The target is a SAVED domain-containing protein from Actinomadura.

Target sequence: MSRAALAVDLQGREETFTGPVRAACRAAGIGSLLHIRRAADGRLPENTATFTAAVDQICRAWLDARLPEPARTGHHALFLSGPTAIALALGARLANVQPDRWTIYNYDGASSTYEPFPRSRQL

Starting minibinder sequence: MLEKKIENPDDEEDILALLEKALKDKKKGKNEQHKIFILGQLFGKLEKLAEKGNKKEAKKFLKELAKAFDDDPSIRRIIRIIKKLVKKKLKK

Here is the predicted structure of the unmutated complex.
Amino acid sequence: MSRAALAVDLQGREETFTGPVRAACRAAGIGSLLHIRRAADGRLPENTATFTAAVDQICRAWLDARLPEPARTGHHALFLSGPTAIALALGARLANVQPDRWTIYNYDGASSTYEPFPRSRQL
Amino acid sequence: MLEKKIENPDDEEDILALLEKALKDKKKGKNEQHKIFILGQLFGKLEKLAEKGNKKEAKKFLKELAKAFDDDPSIRRIIRIIKKLVKKKLKK
Repeated sequence: MSRAALAVDLQGREETFTGPVRAACRAAGIGSLLHIRRAADGRLPENTATFTAAVDQICRAWLDARLPEPARTGHHALFLSGPTAIALALGARLANVQPDRWTIYNYDGASSTYEPFPRSRQL
Repeated sequence: MLEKKIENPDDEEDILALLEKALKDKKKGKNEQHKIFILGQLFGKLEKLAEKGNKKEAKKFLKELAKAFDDDPSIRRIIRIIKKLVKKKLKK
């Protein structure tokens, strides 16, 4: 099945982020990738208002994306380079809109690769 | 681009700030974004229950969530914060 991924880089990692993301997508057969990056240089200021605004913009961009029909209804992958609190907020927001459809990938610094959390439905 | 703007909404969303503070301490233990993402999913479900006024179900689910992560001190601390926030919403 064609699948879609949401890749969010809030730390300005550029190819250090997108390279491993694309490799993971190829390995998993993910054919659609929405890449969101921070336009401003540097890291997000670490406060509630900034994190909330970022999460809102990420969710809006994802929901407004014009994914192909199979990718829109399939299981999605999340890659995140950013504050861990953003992962929490995205979990809350994306699960309410698209329950049981998300697998987050975990970055392994030793191998410089993204690994899927084994089963998104093990809750 | 996501750049359009990052603004300061005036809101009672102190949960992210509190959780980020608690999560910074997670460096000492093995902390994995996948667990935090799953906690987020469960917190969203709790918010829906509290929003609909299902106080009994929300408290029951929170207890079960706390038991599921009882062995992880950093996660347990995050669940305590979530518990306080859910209780505040249930009182309104």

Every structure and outcome here comes from computation, with nothing measured in the laboratory.

The starting binder has no reliably predicted position on the target, so its F37, in the second helix, has no known partners. What happens with F to L at position 37? The mutation is predicted to be harmful. Trading the ring for a smaller hydrophobic side chain leaves the binder unplaced, and the starting design remains the current lead.

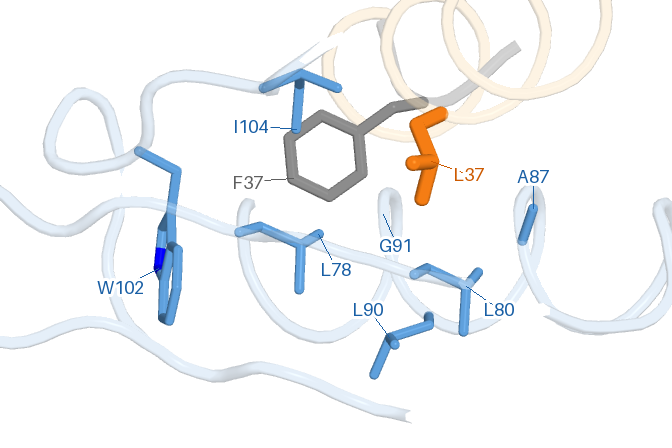
F to L at binder position 37 near target L78, L90 and W102, with the old side chain gray, the new one orange and target residues blue. The close-ups each come from a single predicted structure, whose polar contacts are dashed; the text counts only contacts that most of the models share.

Binder G44 lies further along that helix, also without known partners. How does G to L at position 44 fare? It comes out behind in the prediction. Leucine generally suits a helix better than glycine does, but no dependable interface appears.

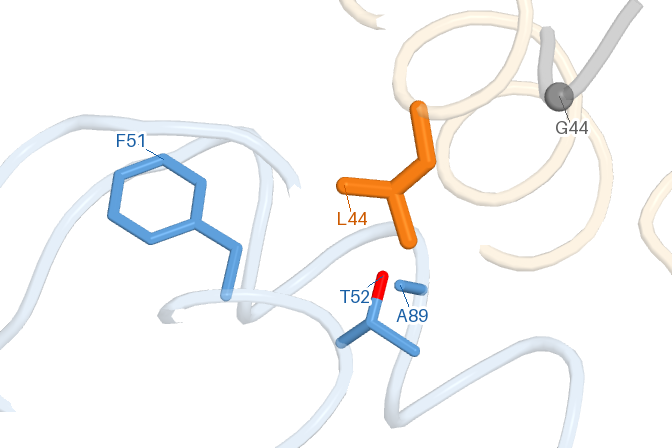
G to L at position 44, the old binder overlaid on the new pose, with target F51, T52 and A89.

What about F to S at position 37, which puts a small polar group in place of the ring? This is predicted to be harmful. Neither version settles on the target, so there are no contacts to explain why.

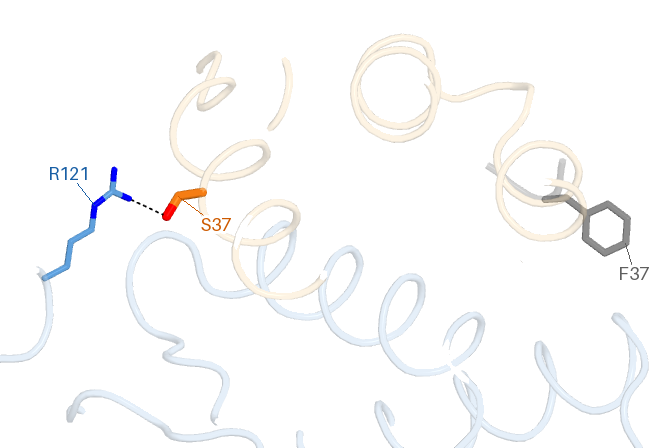
F to S at position 37, the old binder overlaid on the new pose, with target R121.

The next round combines K to R at position 26, in a loop, with F to L at position 37 and G to S at position 40, all sites without established contacts. Where does this variant land? It falls behind in the prediction. Its placement stays uncertain, and the mutations' effects cannot be separated.

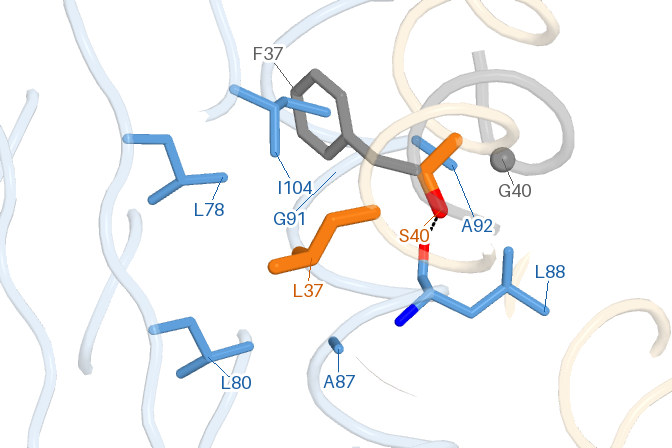
F to L at position 37 and G to S at position 40, with target L78, A87, L88 and A92.

What follows from L to Q at position 2, F to M at position 37 and G to N at position 44, again where no partners are known? The set is predicted to be harmful. The flexible methionine and two added amides bring no well-defined complex.

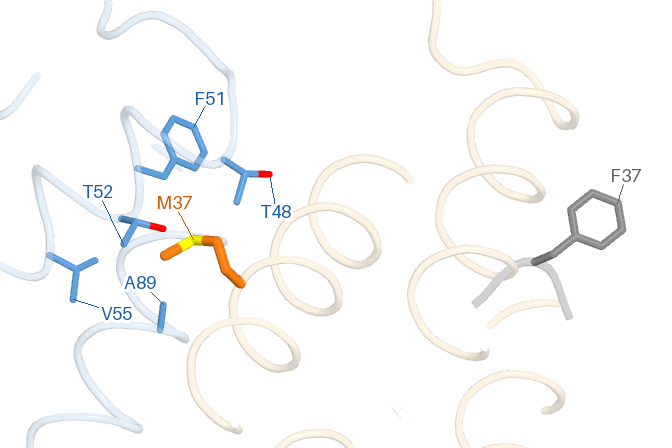
F to M at position 37, the old binder overlaid on the new pose, with target T48, F51 and T52.

The binder's first residues form a loop with no defined contacts. How do M to Y at position 1 and L to N at position 2 do alongside G to W at position 44? They come out behind in the prediction. Aromatic rings offer surface to bury, but these find no consistent place on the target.

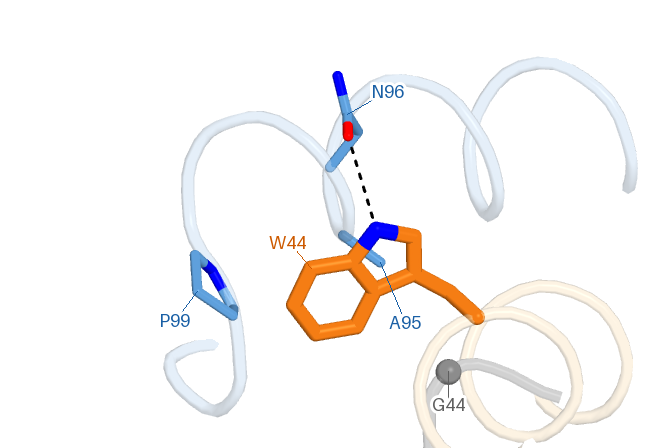
G to W at position 44, the old binder overlaid on the new pose, with target A95, N96 and P99.

Binder E7, in the same loop, and G40 have no assigned partners either. What is the effect of E to M at position 7 with G to N at position 40? The pair is predicted to be harmful, for reasons the still uncertain structure cannot reveal. The starting design is kept.

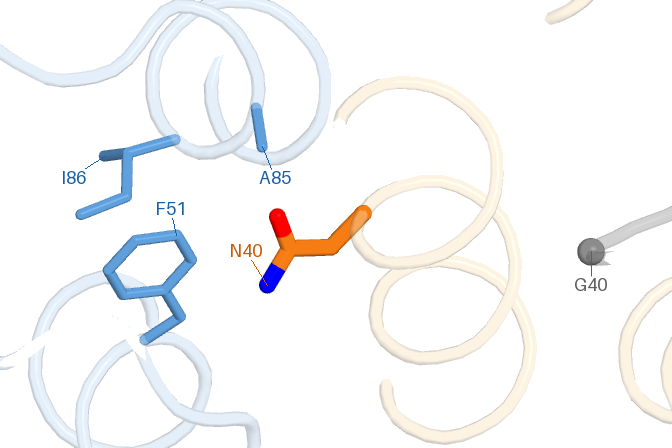
G to N at position 40, the old binder overlaid on the new pose, with target F51, A85 and I86.

Binder H34 sits near the start of the second helix, likewise without known contacts. What does H to P at position 34 do? It is predicted to be helpful, and this variant becomes the current lead. The binder now has a defined pose, with P34 resting against target I104, N106 and F117. Proline is often comfortable in a helix's first turn, so it may steady the helix while presenting a nonpolar ring to this patch.

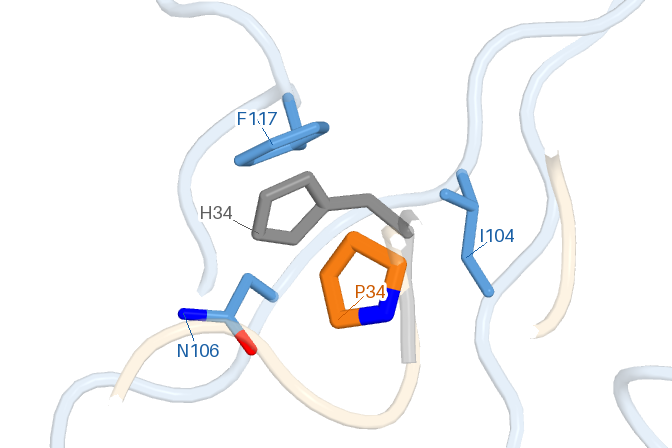
H to P at position 34, with target I104, N106 and F117.

In that pose, binder I36 lies against target T84 and L88, while binder E47 grazes target N96. How does the design respond to I to L at position 36 and E to L at position 47? It comes out ahead in the prediction, and both mutations are kept. L36 has the same partners, and L47 has no lasting contact. The pose shifts: binder L16 meets target T52 and binder K35 meets target F117, while binder E20, K24 and Q33 lose contacts with target F51, E46 and I104, respectively. Leucine's liking for helices may contribute, but the contacts do not single out a cause.

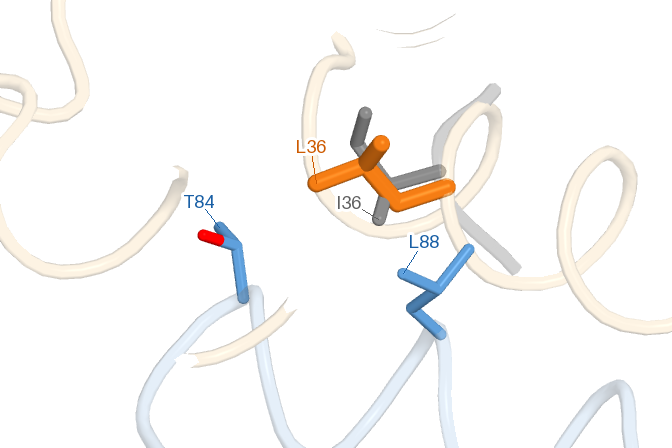
I to L at position 36, with target T84 and L88.

Binder F37 now sits among target L78, A87, L90, G91, W102 and I104. What comes of F to N at position 37? It is predicted to be very harmful, and the binder loses its defined pose. Asparagine probably cannot fill this hydrophobic pocket, and burying its amide without hydrogen-bond partners would be costly.

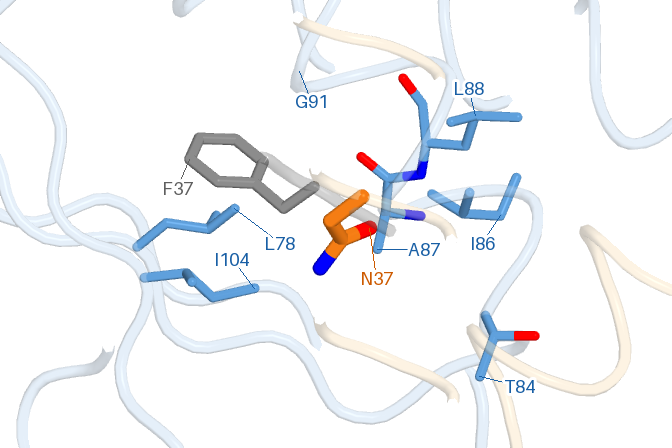
F to N at position 37, the variant overlaid on the earlier pose, with target L78, A87, G91 and I104.

Binder L19, in the first helix, contacts target F51, A85 and A89. Binder I38 lies on target F117 and P118, and binder G40 lightly meets target L88, G91 and A92. What of L to D at position 19, I to V at position 38 and G to N at position 40? Together they come out far behind in the prediction, with no reliable placement. A charge against a nonpolar patch, a shortened side chain and crowding at the glycine are all plausible causes.

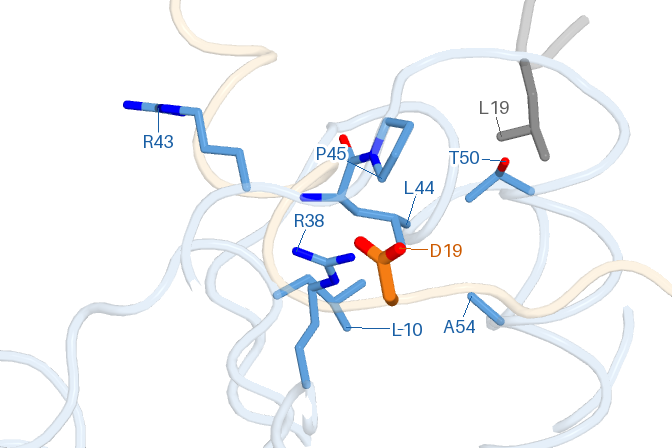
L to D at position 19, the variant overlaid on the earlier pose, with target R38, R43 and L44.

Binder A22 has no regular partner. Binder Q33 touches target L80 and hydrogen-bonds to the backbone of target G82, while binder Q41 rests on target G91 and A95. How do A to L at position 22, Q to I at position 33 and Q to E at position 41 perform? The combination is predicted to be helpful and becomes the current lead. I33 gives up the hydrogen bond but lies against target L80, T84 and A87; L22 brushes target L88, and E41 keeps the old partners. As the pose shifts, binder L23 reaches target N47 and T48, while binder E20, N31 and L36 lose contacts with target T48, F117 and T84, respectively. Extra nonpolar contact may explain the gain, though no mutation is tested alone.

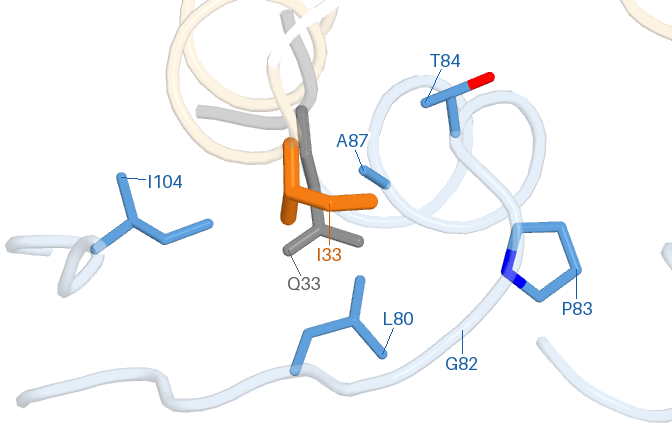
Q to I at position 33, with target L80, G82, T84 and A87.

Binder G40 now forms a backbone-to-backbone hydrogen bond with target A92. Binder N31, in a loop, skims target T84, and binder A68, in the third helix, skims target R121. What results from N to A at position 31, G to H at position 40 and A to S at position 68? The variant drops far behind in the prediction and no longer has a settled pose. Histidine may not fit where the backbones approach so closely, although the other mutations could contribute.

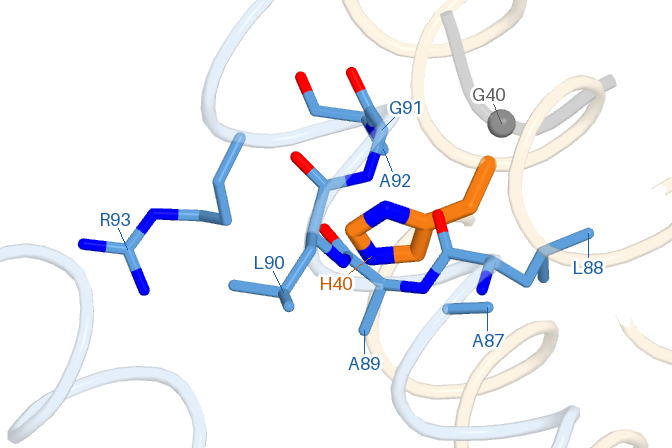
G to H at position 40, the variant overlaid on the earlier pose, with target L88, G91 and A92.

Binder L39 leans on target L88, and binder G44 just reaches target N96. Where do L to E at position 39 and G to A at position 44 leave the design? They are predicted to be strongly harmful, and the interface becomes undefined. Glutamate is probably a poor neighbor for the target's leucine, and even a methyl group might crowd position 44. This round cannot distinguish the two.

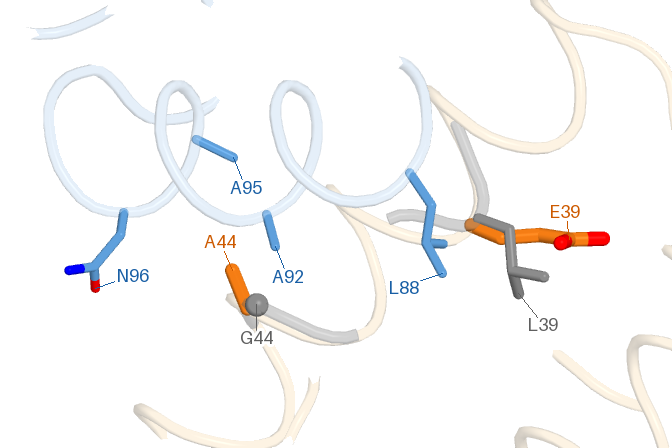
G to A at position 44 and L to E at position 39, with target L88, A92, A95 and N96.

Binder L19 currently contacts target A85 and A89, binder F43 has no persistent partner, and binder F69 grazes target R121. What happens with L to F at position 19, F to I at position 43 and F to Y at position 69? The set is predicted to be harmless, with no clear gain, so the current lead stands. F19 lies against target L88, I43 brushes that same residue, and Y69 makes no stable contact. The pose shifts, bringing binder M1 and L2 to target L33 and L34, while binder I15, L18 and L23 lose contacts with target A92, L88 and N47, respectively. The gains and losses may roughly cancel.

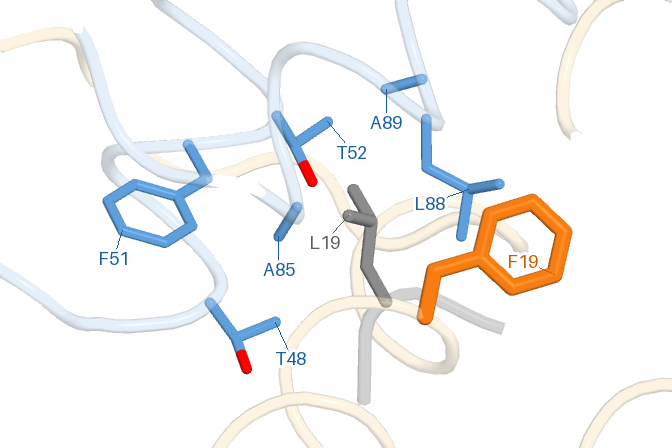
L to F at position 19, with target F51, A85, L88 and A89.

The pocket around binder F37 now also includes target L94, while binder A68 still only skims target R121. How do F to A at position 37 and A to M at position 68 fare? They come out far behind in the prediction, without a dependable pose. Alanine would leave the pocket largely empty, which fits the asparagine result, though the methionine's share is unknown.

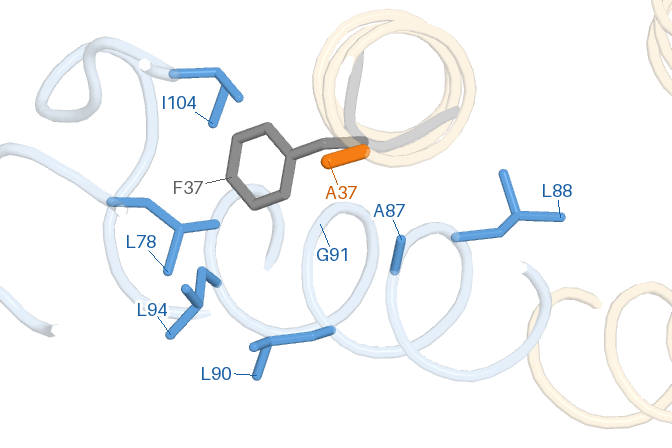
F to A at position 37, with target L78, L90, L94 and I104.

Binder L16 rests on target T52, binder K28 forms a salt bridge with target E46, and binder E41 lies on target G91 and A95. What is the outcome of L to A at position 16, K to V at position 28 and E to Q at position 41? The variant comes out about level in the prediction and is not kept. A16 lightly touches target T48 and T52, V28 loses the salt bridge, and Q41 retains the same partners. Binder D11 gains a hydrogen bond to target N96. The lost interactions seem dispensable, or else are offset.

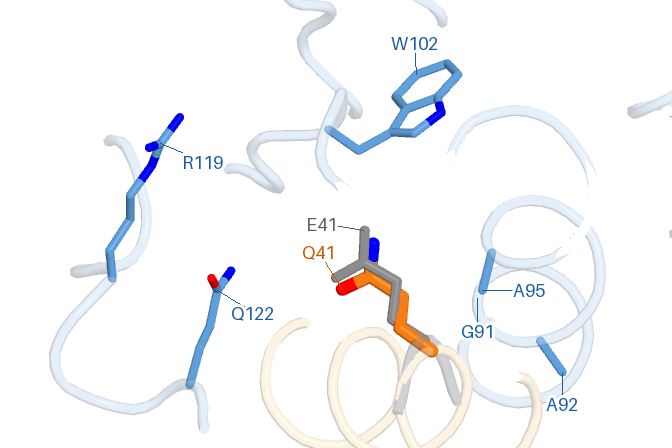
E to Q at position 41, with target G91, A92, A95 and R119.

Binder K45 forms a salt bridge with target D100. In the third helix, binder A58 has no regular partner and binder F61 contacts target L123. What do K to E at position 45, A to V at position 58 and F to L at position 61 bring? They are predicted to be helpful and are carried forward. E45 pairs with target R119, while V58 and L61 make no sustained target contact. Binder L36 regains target T84, binder I38 meets target Q122, and binder A68 makes a backbone hydrogen bond to Q122. The reversed charge may help draw in the target's C-terminal end, but the third-helix mutations could matter too.

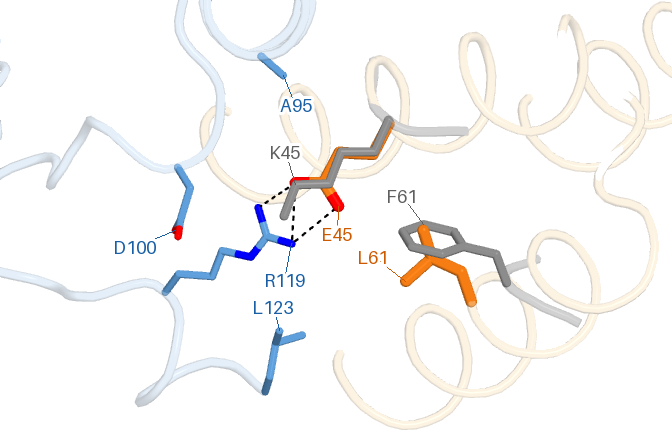
K to E at position 45 and F to L at position 61, with target D100, R119 and L123.

This variant is the best overall, far ahead of the start in the prediction and with a confidently modelled interface. It carries the mutations to L22, I33, P34, L36, E41, E45, L47, V58 and L61.

Final sequence: MLEKKIENPDDEEDILALLEKLLKDKKKGKNEIPKLFILGELFGELLKLAEKGNKKEVKKLLKELAKAFDDDPSIRRIIRIIKKLVKKKLKK

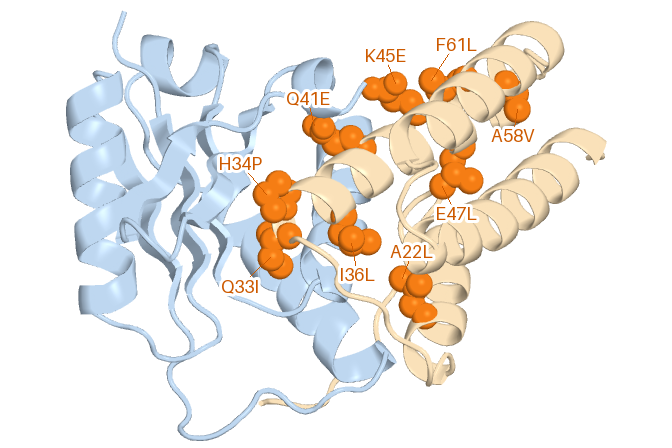
The whole final complex, with the target pale blue, the binder pale orange and side chains that differ from the start as orange spheres.

The predictions favor a largely nonpolar interface centered on the binder's second helix. Its apparent anchor is F37, a large hydrophobic ring in the pocket formed by target L78, A87, L90, G91, L94, W102 and I104. Proline at binder position 34, the one mutation that helps in isolation, lies against target N106 and F117. Aliphatic side chains surround them: binder I33 on target L80, T84 and A87, binder L36 and L39 on target L88, and binder I38 on target F117, R119 and Q122. From the binder's first helix, I15, L16, L18, L19, L22 and L23 extend that coverage across target N47, T48, F51, T52, A85, L88, A89 and A92.

At the edges, the favored design pairs binder E12 with target R93 and binder E45 with target R119, although binder K4 remains near the like-charged target R60. Binder A68 and F69 meet the target's end at Q122 and L123.

The predictions argue against a small or polar residue at binder position 37. More tentatively, since the evidence comes from combined mutations or an unplaced binder, they favor avoiding acidic residues at binder positions 19 and 39 and keeping glycine at 44 and at 40, where the binder's backbone meets that of target A92.